Researcher: This site on small ribosomal subunit protein uS15 asks a binder to cover exposed hydrophobic helix faces while accommodating a glutamate and a rim of lysines and arginines.

The target is: MYLTKEVKESIFEKHGKGKNDTGSSEGQIALFTHRINHLTEHLKNNRKDYNTERSLVMMVGKRRSLLDYLKKKDILRYRAIIKELGIRK

The starting antibody Fv is: VH: QVQLVQSGAEVKKPGSSVKVSCKASGYNFELSTVSWVRQAPGQGLEWIGGIAPIVTTENYNAKFQGRVTITVDKSTTTAYMELSSLRSEDTAVYFCARGREVVVPRPFDVWGQGTTVTVSS VL: DIQMTQSPSSLSASVGDRVTITCKASQSVDIQLAWYQQKPGKAPKFLIYAASKLQSGVPDRFSGSGSGTDFTLTISSLQPEDFATYFCQQGMSSPFTFGQGTKLEIK

Structure prediction before any mutation:
Amino acid sequence: MYLTKEVKESIFEKHGKGKNDTGSSEGQIALFTHRINHLTEHLKNNRKDYNTERSLVMMVGKRRSLLDYLKKKDILRYRAIIKELGIRK
Amino acid sequence: QVQLVQSGAEVKKPGSSVKVSCKASGYNFELSTVSWVRQAPGQGLEWIGGIAPIVTTENYNAKFQGRVTITVDKSTTTAYMELSSLRSEDTAVYFCARGREVVVPRPFDVWGQGTTVTVSS
Amino acid sequence: DIQMTQSPSSLSASVGDRVTITCKASQSVDIQLAWYQQKPGKAPKFLIYAASKLQSGVPDRFSGSGSGTDFTLTISSLQPEDFATYFCQQGMSSPFTFGQGTKLEIK
């Protein structure tokens, strides 16, 4: 429920090349960042939710791979999306 | 072997700052939290704050908010605590400790050896 | 802040005794309660989490019980290495506060 069609379209409109640009690196990085933030808040209130912990770790790994790819292809776009989304380290 | 190794003892004047390091080894640094706990001479334990490296999210005891900054360097698997505007009441042993959970910084299953910070004029 | 109050503050006992230490929270912490052992000049050692679960490598003479506000650490047959200070810690709400400690001394 936290990733409705409207939320996904807003993410790709802000960070991709349009509402339907689901293939862009920035759009996918932004989508994972939204998911990661949501699961982080969930874990603060839900002790010993190992399934959610595993999902968080996996999503951070997937976002890191996308960030590494973007960094190799276009360092300026990488720096811009890191700053825009507040991704630390 | 899971290990947390802290930087050496510090003697500081009132009004100054101290930064203590905590080098972690033997585990996946991003899958556990790191916290800082202090113990004044002859007294109990006081939780200062912690950080979840996987998402770089801090949680501070409000008593220290505004004076403490907790950071991590994932490339060196090292956590840091900086405490500013030191007072004599900040004289204590400062421990780093590994949290059992990925995000929430408690309870503490591994502890560093402690760093003595003495604040005197 | 959730206040954690331990009883007694100190205790004298002999090797082989059964020892009970209590910890009371000022409001419910469910089962989010840990116990630590600390010897002079040393870092605390983790004993028990989730009120009753024994950490790997901790002798089974240690046990914990309770939920809500009232918690107990029990040592069933005291050994010489058990003379130390014991702390409880609540994990329900930041700041994650400790009890004031219970010093266990040899008689």

Modeller: All structures and outcomes here are computed, not measured. H: and L: mark the antibody's heavy and light chains, each numbered sequentially; target residues have no prefix.

Researcher: H:T56 lies against R88 and makes a backbone hydrogen bond to it, while L:Q32 touches R47. What do H:T56->L and L:Q32->D do?

Modeller: Predicted affinity increases, and this mutant becomes the running best. Leucine keeps the R88 contacts and reaches K89, while aspartate adds a salt bridge to R47. Either edit could be responsible.

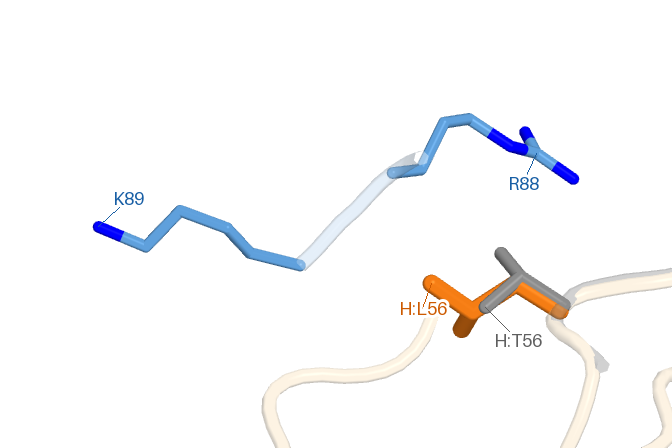
H:T56->L beside R88 and K89, with the old side chain gray, the new one orange and target residues blue. These views use one predicted model apiece and draw its polar contacts as dashes; the discussion ignores those that don't recur across predictions.

Researcher: H:V102 touches E53 and V57, with a backbone hydrogen bond to E53. What about H:V102->I?

Modeller: Predicted binding is essentially unchanged, so valine stays. Isoleucine still touches E53 but loses the hydrogen bond and V57, at no evident cost.

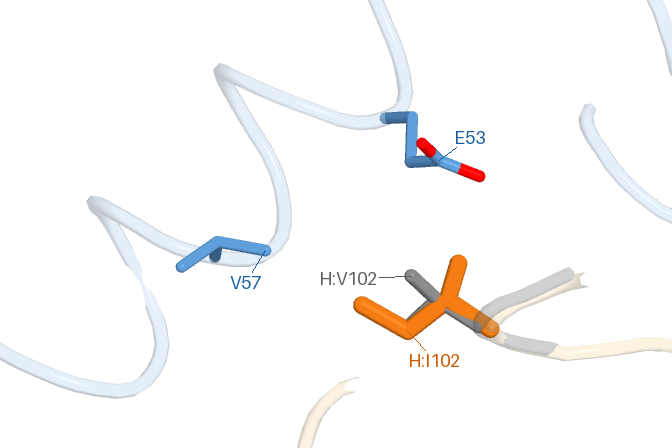
H:V102->I beside E53 and V57.

Researcher: And H:V102->K, at that same spot?

Modeller: Predicted binding is far weaker. No reliable pose emerges, so contacts cannot explain why.

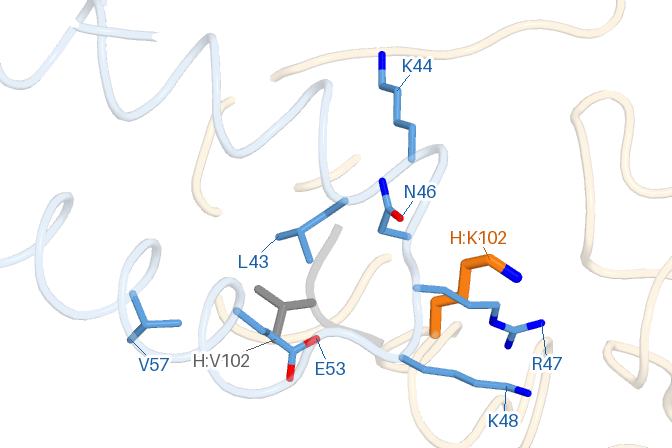
H:V102->K overlaid on the earlier pose, near E53 and V57.

Researcher: H:L56 rests against R88 and K89. How does H:L56->Y fare?

Modeller: Predicted affinity holds level, and leucine stays. Tyrosine retains the R88 contacts without K89, suggesting that K89 contributes little.

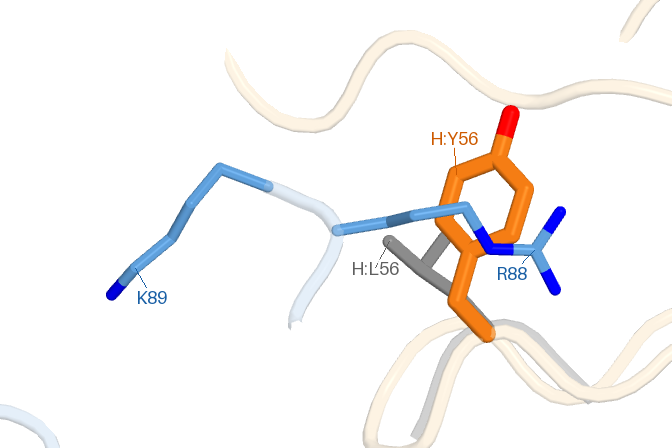
H:L56->Y beside R88 and K89.

Researcher: H:V55 meets the target's L56. What follows from H:V55->P?

Modeller: It underperforms badly in silico, with no dependable pose. Proline restricts the backbone and may distort CDR-H2.

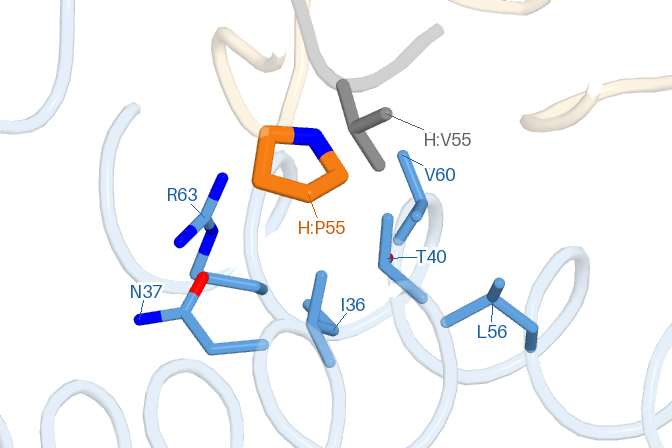
H:V55->P near target T40, L56 and V60.

Researcher: Suppose H:V55->I comes with H:L31->A, where leucine covers V57?

Modeller: Predicted affinity decreases sharply, and the pose is uncertain. Alanine may uncover V57, or isoleucine may crowd its site; their effects cannot be separated.

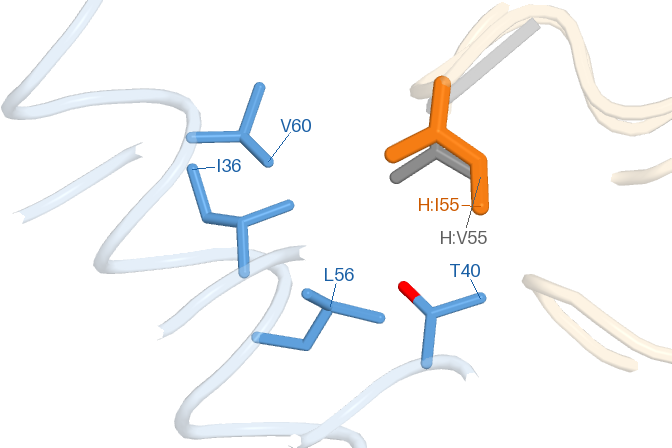
H:V55->I near target I36, T40, L56 and V60.

Researcher: H:I54 contacts V57 and V60, and H:E101 currently forms a salt bridge with R47. What of H:I54->L with H:E101->G?

Modeller: Predicted binding is much stronger, making this the running best. Leucine covers the same valines, glycine only grazes E53, and L:D32 loses its packing against R47 but keeps the bridge. H:E101 sits near E53 in the starting design, so removing it may relieve repulsion, though leucine's shape or glycine's flexibility could also matter.

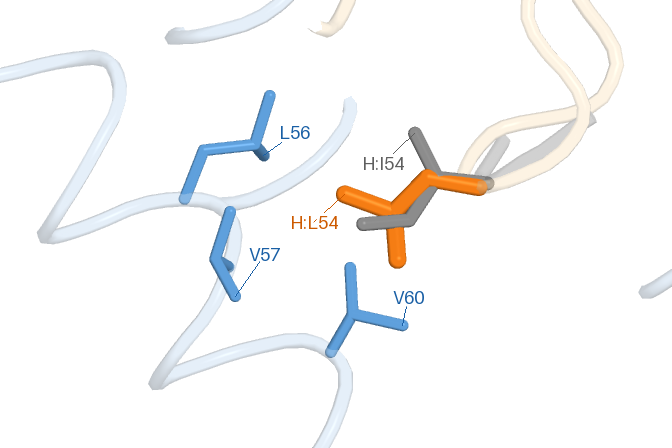
H:I54->L beside target L56, V57 and V60.

Researcher: L:D32 pairs with R47. What does lengthening it through L:D32->E do?

Modeller: Predicted binding is about the same, so aspartate remains. Glutamate lies against R47 and bridges both R47 and K48, but such surface pairs may barely repay the cost of shedding water.

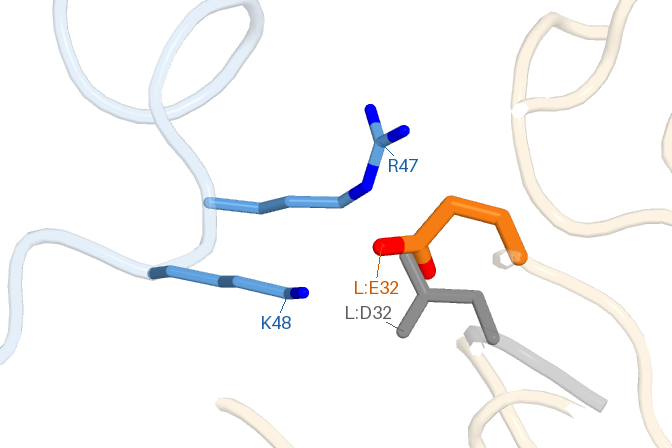
L:D32->E beside R47 and K48.

Researcher: H:V55 touches target L56, and L:M92 has a backbone hydrogen bond to R47. How about H:V55->Q with L:M92->S?

Modeller: The pair is expected to hurt. Serine preserves the bond, and H:V103 gains T40. Glutamine leaves target L56 for I36 and V60 and hydrogen bonds to R63, perhaps a poor exchange for valine's nonpolar fit.

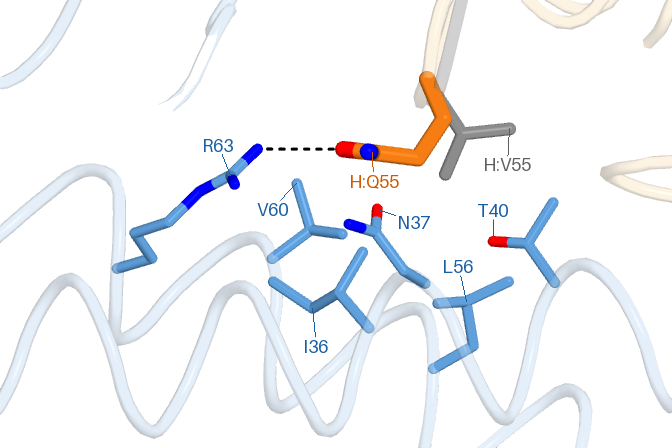
H:V55->Q among target I36, L56, V60 and R63.

Researcher: L:G91 also makes a backbone hydrogen bond to R47. What happens with L:G91->L?

Modeller: This mutant outperforms the running best in silico and replaces it. The bond persists, H:R106 gains a salt bridge to E53, and L:D32 loses its bridge to R47. Leucine adds no target contact itself, so it may act by repositioning neighbouring loops.

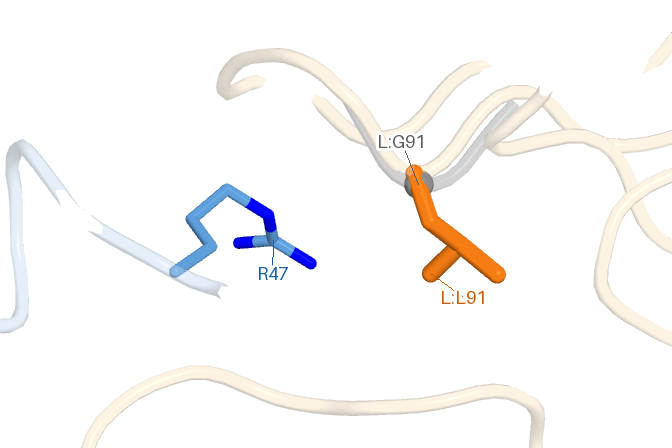
L:G91->L beside R47.

Researcher: H:V55 now touches target T40 and L56, while H:L56 holds R88. What about H:V55->L plus H:L56->D?

Modeller: Predicted binding is greatly reduced. Aspartate trades the backbone bond to R88 for a salt bridge, H:L55 lacks the T40 contact, and polar contacts shift around R47, K48 and E53. The new charge pair apparently cannot offset an altered CDR-H2 fit.

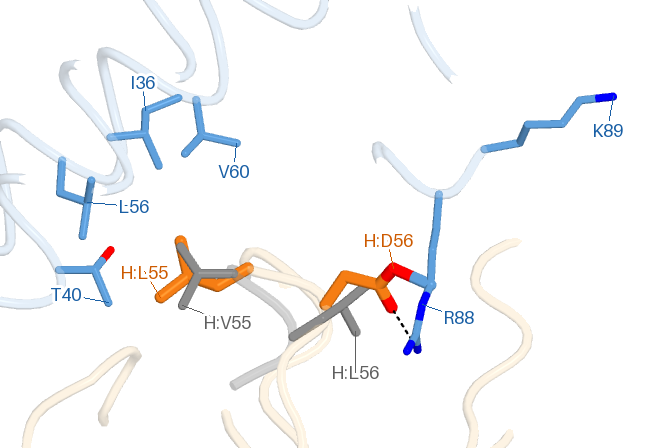
H:V55->L and H:L56->D near target T40, L56 and R88.

Researcher: H:G101 skims E53, and H:V103 sits against L43. What do H:G101->L and H:V103->A give?

Modeller: A large decrease in predicted affinity, without a trustworthy pose. Lost loop flexibility or lost cover for L43 are both plausible causes.

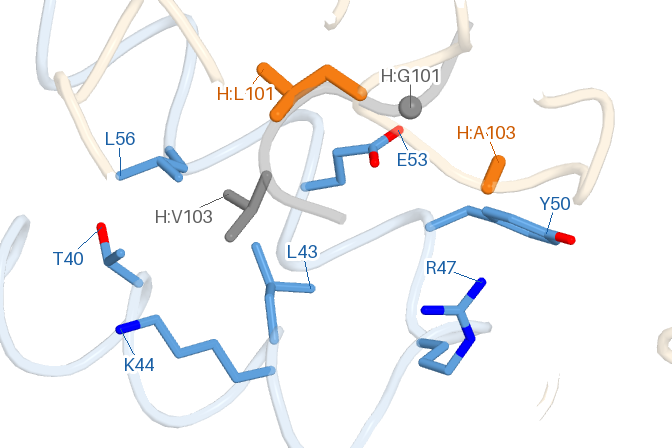
H:G101->L and H:V103->A overlaid on the earlier pose, near L43 and E53.

Researcher: And H:V103->Y alone, at that L43 contact?

Modeller: It is expected to hurt considerably. Tyrosine reaches T40, L43 and K44 and makes a backbone bond to E53, while H:L54 gains target L56. These added contacts don't explain the loss, though the ring may be too bulky to settle comfortably.

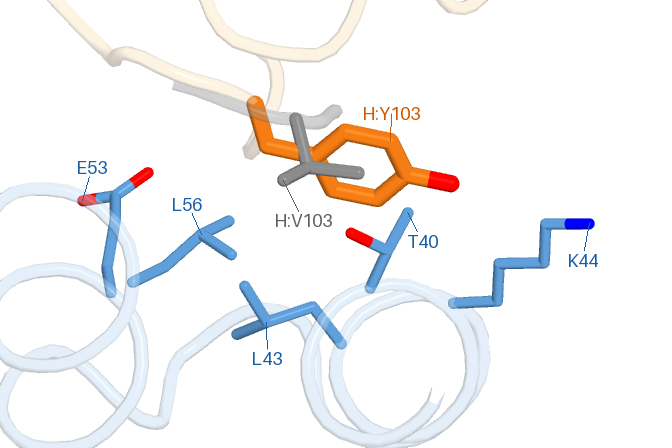
H:V103->Y beside T40, L43, K44 and E53.

Researcher: H:L54 covers V57 and V60, and H:V104 lies along K44 and R47. How do H:L54->V and H:V104->I fare?

Modeller: The mutant underperforms by a wide margin in silico. The shorter H:V54 loses V57. Isoleucine keeps R47 but swaps K44 for L43, Y50 and E53, and backbone bonds rearrange, with H:P105 losing its bond to R47. Either reduced cover of V57 or a displaced CDR-H3 could be responsible.

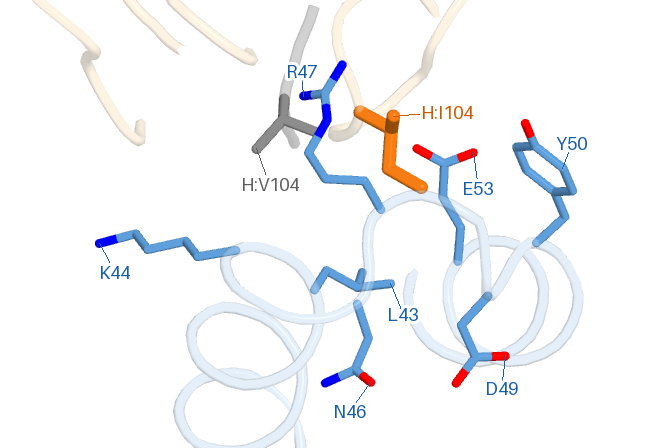
H:V104->I among L43, K44, R47, Y50 and E53.

Researcher: L:M92 now only brushes R47. What about L:M92->W?

Modeller: Predicted affinity hardly moves, and methionine stays. Tryptophan is equally peripheral, and the loss of the H:P105 bond to R47 appears tolerable here.

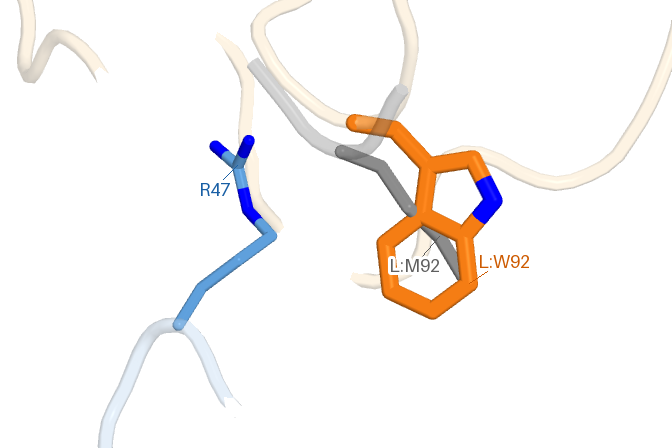
L:M92->W beside R47.

Researcher: H:V102 contacts E53 and V57, and L:L91 has its backbone bond to R47. What if H:V102->K accompanies L:L91->W?

Modeller: Predicted binding is roughly unchanged, so neither is kept. Both positions retain those contacts. H:T57 gains T40 and H:V103 gains E53, while H:V55 loses target L56 and H:R106 its bridge. Lysine's earlier penalty therefore seems to depend on context, whether the tryptophan or the edits adopted since.

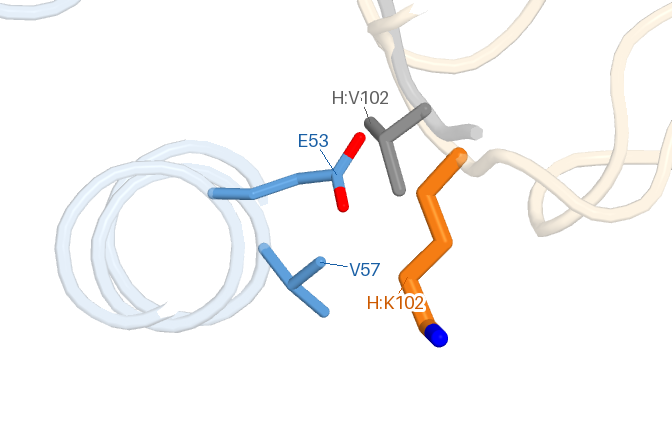
H:V102->K beside E53 and V57.

Researcher: H:E58 forms a salt bridge with R88, and L:D32 now with K48. What comes of H:E58->Q and L:D32->Q?

Modeller: Predicted binding is weaker. Both glutamines scarcely reach their partners, and L:D30 also loses its K48 bridge, although H:K74 gains K89. Charge pairing along the rim probably matters, but neither acid is tested alone.

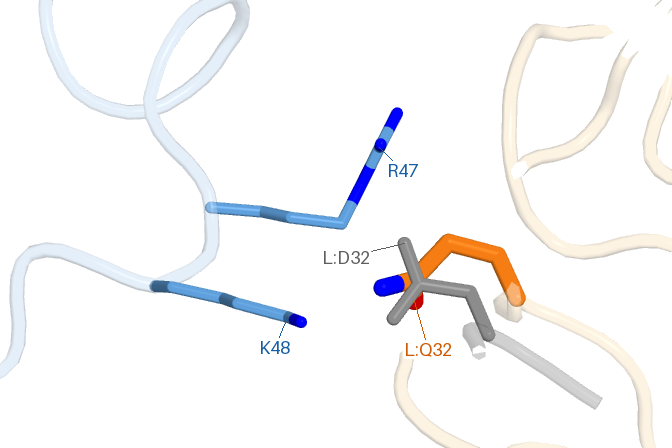
L:D32->Q beside R47 and K48.

Researcher: Which design ranks highest overall?

Modeller: The one carrying H:I54->L, H:T56->L, H:E101->G, L:Q32->D and L:G91->L. Its predicted binding is far stronger than the starting design's, and its interface is confidently modelled.

Its sequence is: VH: QVQLVQSGAEVKKPGSSVKVSCKASGYNFELSTVSWVRQAPGQGLEWIGGIAPLVLTENYNAKFQGRVTITVDKSTTTAYMELSSLRSEDTAVYFCARGRGVVVPRPFDVWGQGTTVTVSS VL: DIQMTQSPSSLSASVGDRVTITCKASQSVDIDLAWYQQKPGKAPKFLIYAASKLQSGVPDRFSGSGSGTDFTLTISSLQPEDFATYFCQQLMSSPFTFGQGTKLEIK

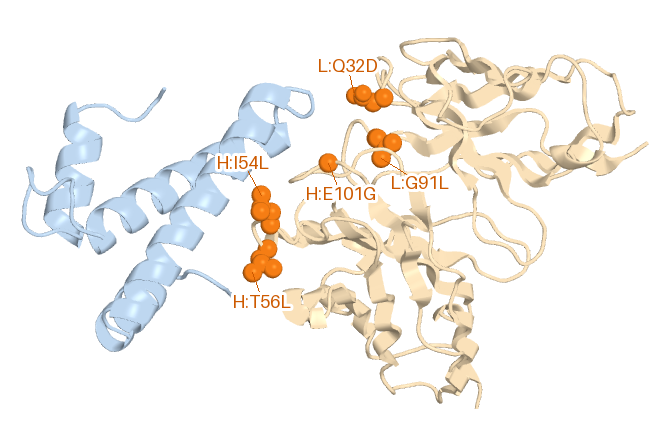
The final complex, with the target pale blue, the binder pale orange and side chains that differ from the start as orange spheres.

Researcher: What does this target want from a binder?

Modeller: The predictions favor closely fitted aliphatic side chains on the helices: H:L31 and H:L54 over V57, with H:L54 also reaching V60, H:V55 against target T40 and L56, and H:V103 on L43. Around them, they favor complementary charges, with H:E30 facing R64, H:E58 facing R88, L:D30 and L:D32 facing K48, and H:R106 facing E53.

Backbone hydrogen bonds link H:L56 to R88, H:V102 to E53 and L:L91 to R47. These positions accept some variation, though L:L91 is preferred over glycine. H:G101 is favored in combination with H:L54.

The predictions argue against replacing H:V55 with proline or H:V103 with tyrosine. On the less direct evidence of paired edits, they also disfavor other changes to H:V55, shrinking the hydrophobic contacts and neutralizing the rim-facing acids. Extra contacts alone do not ensure stronger predicted binding.